# Tuning a minibinder against a Chromatiales coiled-coil protein

The target is a coiled coil domain-containing protein from Chromatiales bacteria, possibly just one domain of it. The site is a largely helical surface, rich in charged side chains, with a few hydrophobic ones among them.

Target sequence: MNDTSARERFIASTKERLDQLNAEIDKLEARADEVRAESRRKLDAQREEMQQRRDELEKKLREVRAASEAQFDKLKLEAEHAWKAFRNSVNYFRSHFK

Starting minibinder, 89 residues: DRLVRRAEEALEDLRRVQKDSPVIDRLVRRLSRAVRAFAIFGDPRDAPRVRRTIRAARRYVREVASPEQFRRLDREFDEISALLDEASR

Modelled complex:
Amino acid sequence: MNDTSARERFIASTKERLDQLNAEIDKLEARADEVRAESRRKLDAQREEMQQRRDELEKKLREVRAASEAQFDKLKLEAEHAWKAFRNSVNYFRSHFK
Amino acid sequence: DRLVRRAEEALEDLRRVQKDSPVIDRLVRRLSRAVRAFAIFGDPRDAPRVRRTIRAARRYVREVASPEQFRRLDREFDEISALLDEASR
């Protein structure tokens, strides 16, 4: 039976991936002096973009946790899209570092 | 959630300690991420991360904040720690 168990697995899997990206962000932020000079002005905007994408993902994960079983498939897809947007924003942020 | 609300109050006060501070900015971002992750997932493994960030913030604020700012933040950090302990049981 994969009812609440499937939702729990999705949330746990997404949490692991979120923890990995958050740890990566923490490591990059500790190396702020290793940002290319021409990228320094872009960094605040990229932080705001990452923060917006993280907020959207967190909102979707709260909806998934509160969802009925009937709503789960739709909300899972939306959360996966938000995850990809967040991951992409982190990858772009990383590209400004050596 | 009481934890998130208390954390947001502390983050606002932390930002006021020092303008344009890379140290404050990093502490604010770290604490915000750690508290949000704990609040969303309820994972006890997030609690040490929150506690570690609070310790770092308290240590820095003790050095750079006014006595009044420090007393307020010290109290707020204690409240967050207490709520974290309650939620981690």

The binder's second helix lies along the site, setting F41 against the target's I11, K15, L18 and L61, and offering arginines to its D26, E29, D55 and E58. Just beyond that helix, the binder's D43, R45 and D46 pair with the target's K15 and E16.

Every structure and binding outcome here is a computed prediction, with no measurement behind it. Each mutant is built from, and compared with, the current lead, initially the starting design.

## R33E/F41L

R33E/F41L is predicted to weaken binding sharply, and no reliable pose emerges. The binder's R33 pairs with the target's D26, which glutamate would be expected to repel, while leucine offers the hydrophobic patch less surface than F41. Either substitution could be responsible.

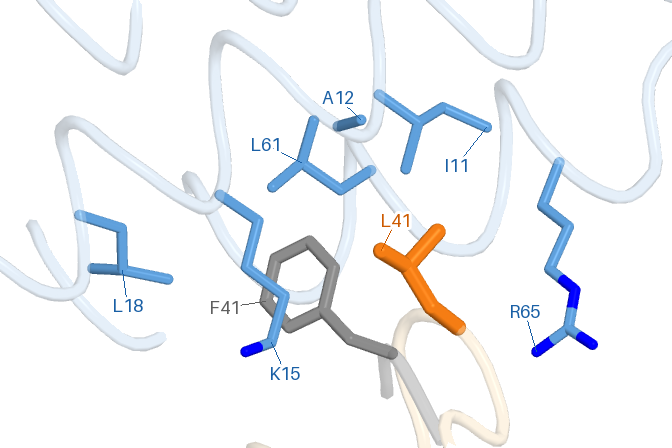
F41→L beside target I11, K15, L18 and L61, with the old side chain gray, the new one orange and target residues blue. These views use one predicted model apiece and draw its polar contacts as dashes; the text counts only contacts that most of the models share.

## I40→L

I40→L is predicted to strengthen binding and becomes the current lead. Both side chains rest on the target's E58, and the backbone hydrogen bond to R65 stays, but leucine also reaches L61. Branching one carbon farther from the backbone probably improves the fit.

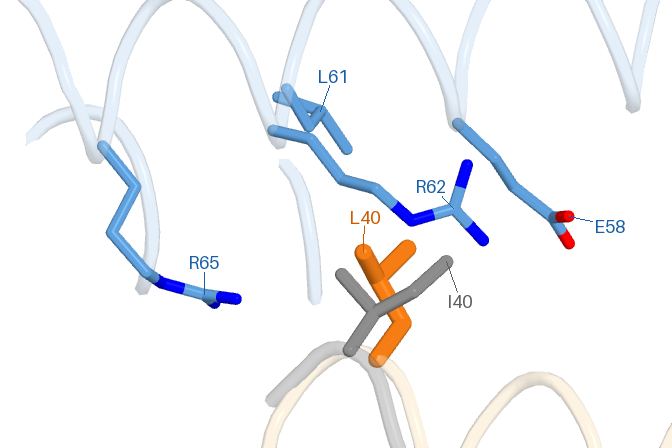
I40→L with target E58, L61, R62 and R65.

## L40→G

With L40→G, predicted binding weakens greatly. The backbone bond to the target's R65 survives, but this position no longer packs against E58 or L61. That bond alone seems insufficient, and glycine may also loosen the helix.

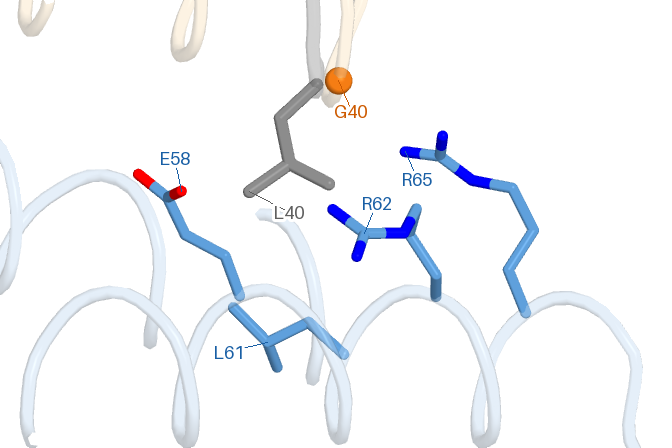
L40→G with target E58, L61, R62 and R65.

## K19S/L40I

The K19S/L40I mutant is predicted to weaken binding. The binder's loop position 19 has no lasting contact either way, while the restored isoleucine trades the target's L61 for R62. This agrees with the earlier preference for leucine, though the serine may contribute.

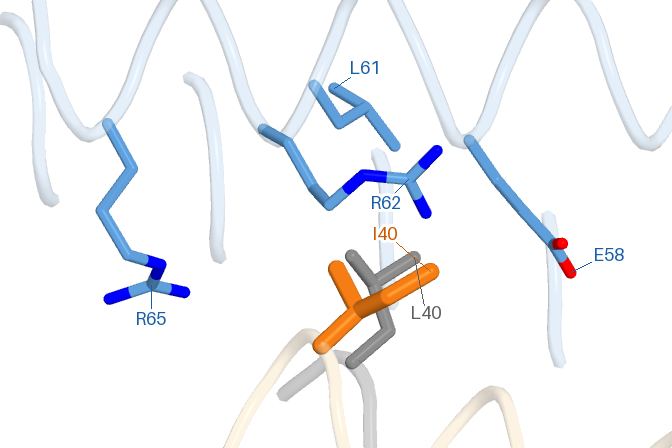
L40→I with target E58, L61, R62 and R65.

## A37M/F41H

For A37M/F41H, the prediction is much weaker binding, without a dependable pose. Methionine adds bulk where alanine only grazes the target's N22, and histidine brings a polar ring to the hydrophobic patch. Crowding and poorer packing are both plausible causes.

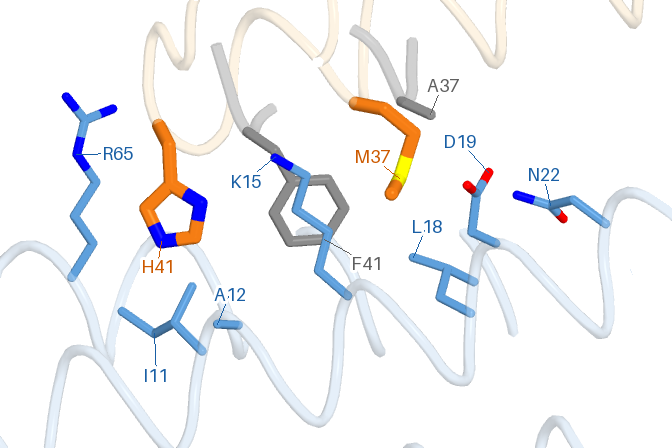
F41→H and A37→M near target I11, K15, L18, D19 and N22.

## R33Y/L40V

R33Y/L40V is predicted to weaken binding severely and yields no trustworthy pose. In the lead, R33 lies against the target's I25 and R54 and forms a salt bridge with D26, which tyrosine cannot reproduce. Valine also shortens the reach toward L61, so the blame cannot be divided.

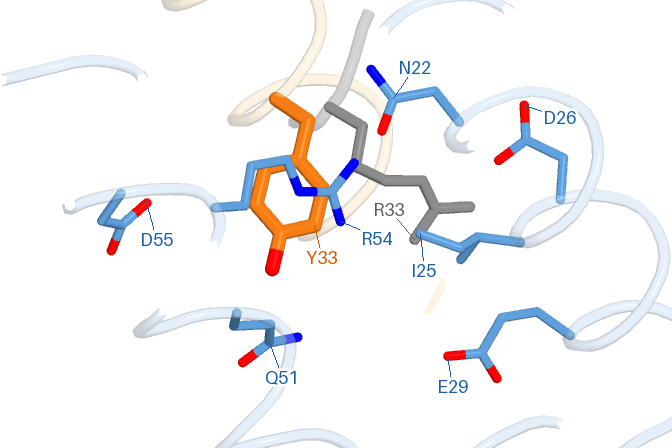
R33→Y among target N22, I25, D26 and R54.

## R29L/L40N

Predicted binding weakens with R29L/L40N. The binder's L29 touches the target's Q51 in place of E29 and R47. Its N40 hydrogen-bonds to E58 and meets R62, but gives up L61 and the backbone bond to R65. The new polar contact apparently fails to cover the combined losses.

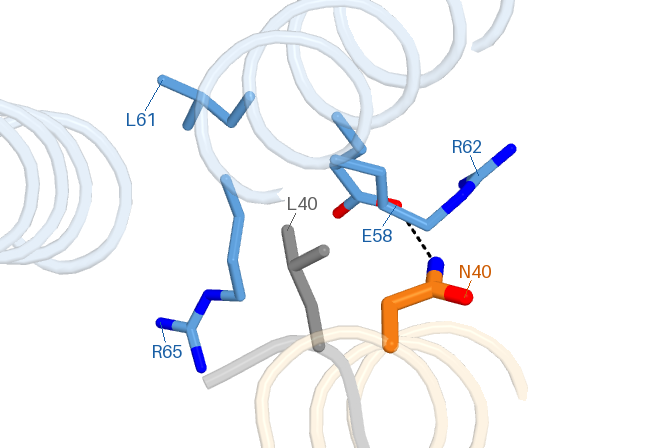
L40→N with target E58, L61, R62 and R65.

## L40→F

L40→F is predicted to weaken binding. The ring leaves the target's E58 and lies against L61, R62 and R65, with the backbone bond intact. Reaching L61 is therefore not enough, and leucine's size and shape seem to matter too.

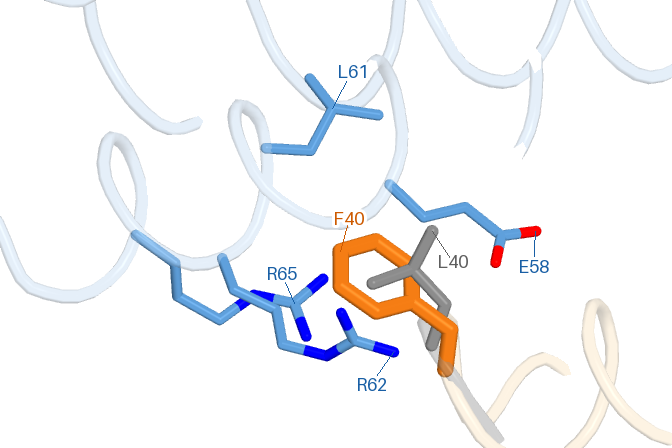
L40→F with target E58, L61, R62 and R65.

## D25L/A37S

Together, D25L/A37S are predicted to strengthen binding, and both join the current lead. The binder's position 25 stays clear of the target, while S37 brushes K15, D19 and R54. A small hydroxyl may suit those charged neighbors, and leucine may steady the helix, but the contacts do not explain the gain.

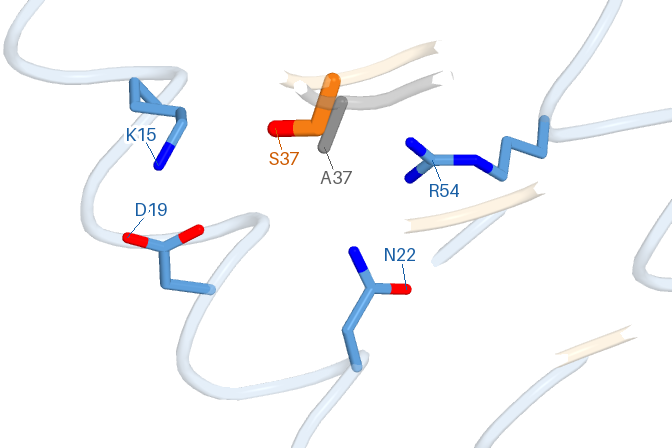
A37→S near target K15, D19, N22 and R54.

## R45Q/D46A

R45Q/D46A is predicted to weaken binding drastically, leaving no credible pose. In the lead's third helix, R45 forms salt bridges with the target's E16 and D19, and D46 with K15. Neutralizing both probably removes an electrostatic anchor, although their separate shares are unknown.

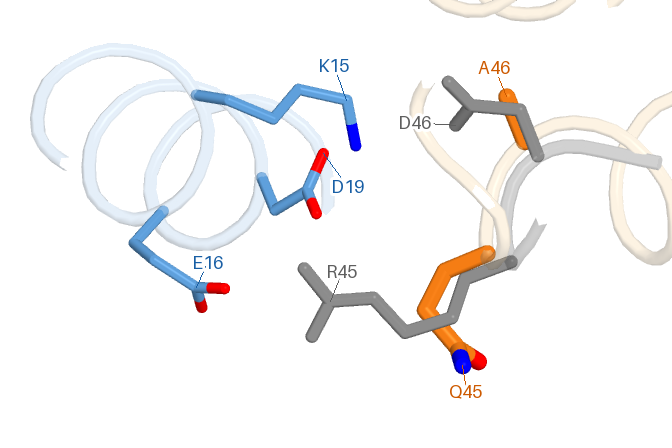
R45→Q and D46→A, laid onto the earlier design's pose, with target K15, E16 and D19.

## R30→A

Trimming the side chain with R30→A weakens predicted binding. The arginine only skims the target's D26, and alanine makes no lasting contact. The binder's R49 also loses its salt bridge to D19, so both local attraction and a subtle shift in pose may be involved.

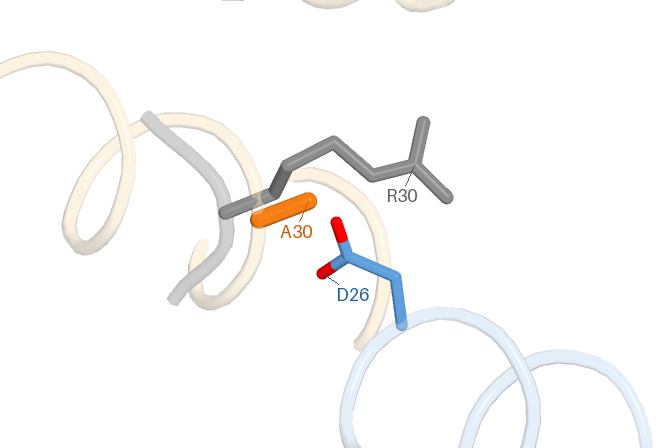
R30→A near target D26.

## R26E/L40M

A large weakening of binding is predicted for R26E/L40M. The binder's E26 still touches the target's E29, but now places a negative charge beside both E29 and D26. M40 keeps E58 and the R65 bond while missing L61. Repulsion and poorer packing may add up.

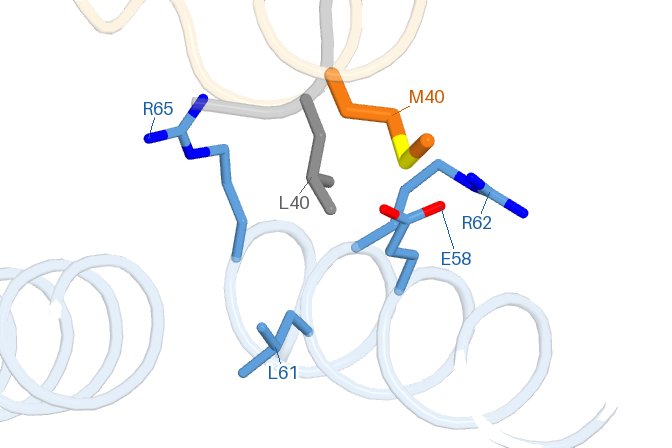
L40→M with target E58, L61, R62 and R65.

## R26E/D43A

R26E/D43A is predicted to weaken binding heavily, with no convincing pose. Alongside the same charge reversal, alanine removes a loop aspartate that packs against the target's K15 and pairs with its charge. Suspicion falls again on the binder's E26, though neither substitution is isolated.

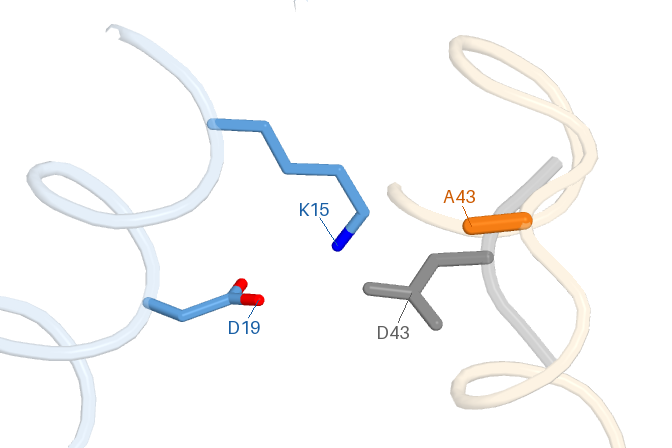
D43→A with target K15 and D19.

## R36F/R49I

The R36F/R49I pair is predicted to weaken binding. The binder's salt bridges from R36 to the target's E58 and from R49 to D19 both vanish: phenylalanine merely grazes E58, and isoleucine finds no steady partner. Contacts with the target's E29 are lost too, suggesting a wider disturbance.

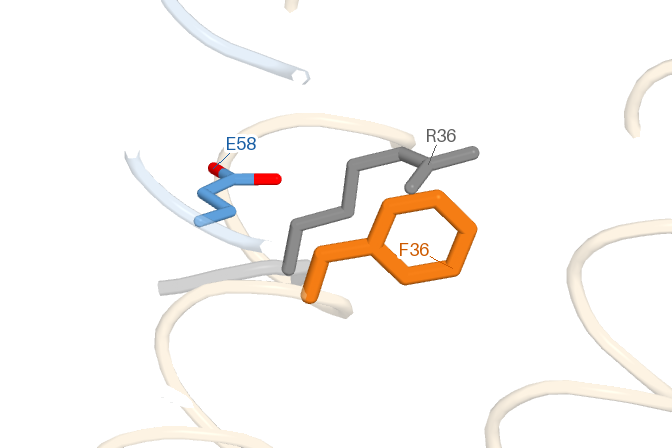
R36→F near target E58.

## R29N/R49F

With R29N/R49F, predicted binding weakens. The binder's N29 drops the contacts with the target's E29 and R47, while F49 gives up the D19 salt bridge and only brushes D26. Losing R49 is common to this mutant and the previous one, which hints at its value without proving it.

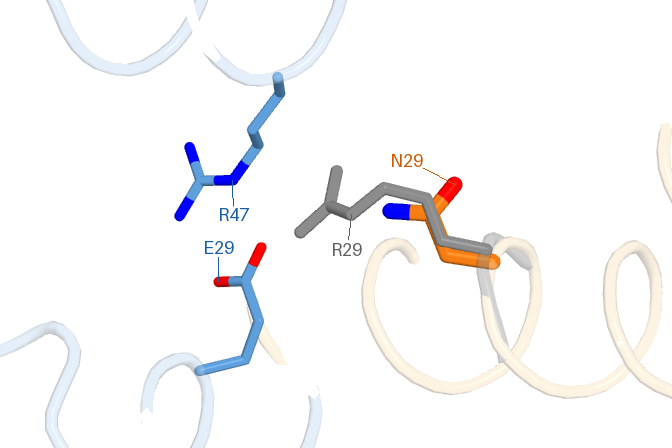
R29→N with target E29 and R47.

## R36→G

R36→G leaves predicted binding about the same, and the lead keeps its arginine. The packing and salt bridge with the target's E58 disappear at little apparent cost. The R36F/R49I setback therefore more likely stems from position 49 or from the added ring.

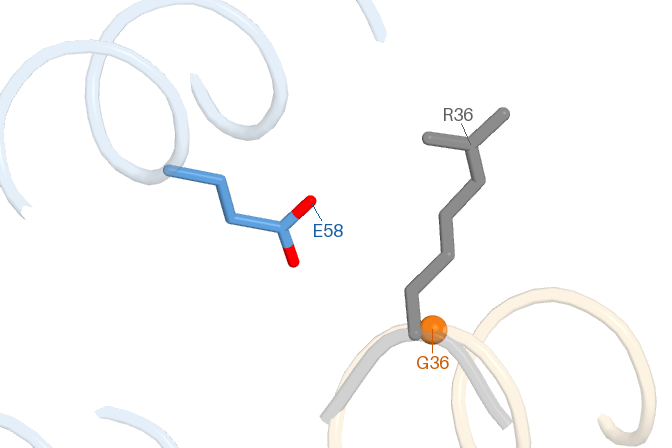
R36→G near target E58.

## R26→H

R26→H is predicted to weaken binding. Histidine still rests on the target's E29, but it is shorter and mostly uncharged. Along with the glutamate mutants, this suggests that the acidic surroundings favor a positive side chain.

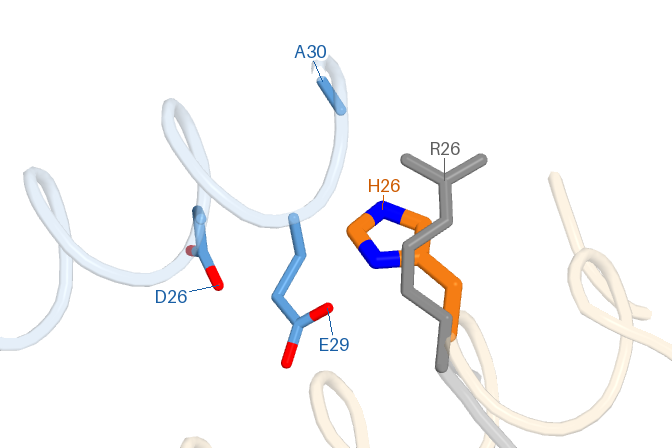
R26→H with target D26, E29 and A30.

## Q18N/R29G

Q18N/R29G is predicted to strengthen binding, and both substitutions enter the lead. The binder's loop position 18 has no steady target contact before or after. G29 sacrifices the salt bridge to the target's E29, but also removes a positive charge beside R47.

Meanwhile, the binder's P22, R30 and R33 gain packing against the target's A32, D26 and N22, respectively. Glycine may let the helix settle closer, though N18 could play a part. R29 looks dispensable, so its lost salt bridge is an unlikely sole explanation for the earlier setbacks involving it.

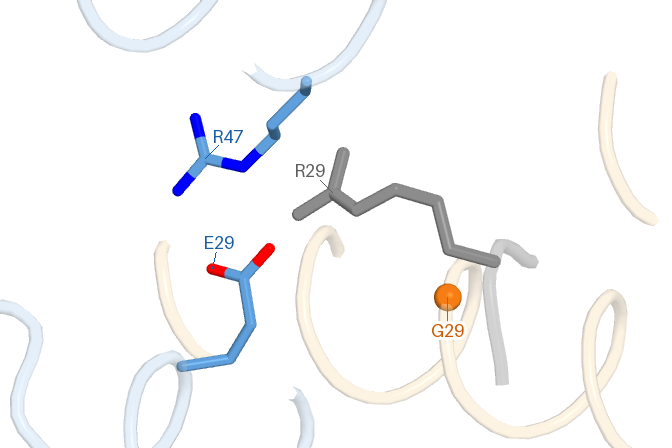
R29→G with target E29 and R47.

## The final design

The best design carries Q18N/D25L/R29G/A37S/I40L. It is predicted to bind far more strongly than the starting design, with a confidently modelled interface.

Final sequence: DRLVRRAEEALEDLRRVNKDSPVILRLVGRLSRAVRSFALFGDPRDAPRVRRTIRAARRYVREVASPEQFRRLDREFDEISALLDEASR

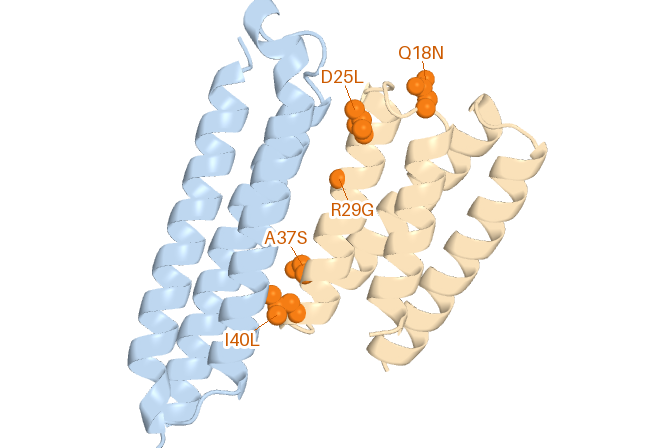
The whole final complex, with the target pale blue, the binder pale orange and side chains that differ from the start as orange spheres.

## What this target wants

The predictions favor a hydrophobic anchor flanked by matched charges. The clearest preference is leucine at binder position 40, against the target's E58, L61 and R62, with a backbone bond to R65. Isoleucine, phenylalanine and especially glycine fare worse there. Neighboring F41 covers the target's I11, K15, L18 and L61 and looks worth keeping, though it is only changed in pairs.

Around the target's D26 and E29, the predictions favor arginines at binder positions 26 and 30, and probably 33. At the other end, they support keeping the binder's D43 and D46 opposite K15, R45 opposite E16 and R49 opposite D19, again on evidence from paired substitutions.

Not every salt bridge appears necessary: the binder's R36 can go with little predicted change, and the best design has glycine at 29, along with a small serine at 37. The changes to avoid are acidic residues facing the target's acidic patch, a shrunken or polar hydrophobic anchor, and the loss of the charge pairs around K15.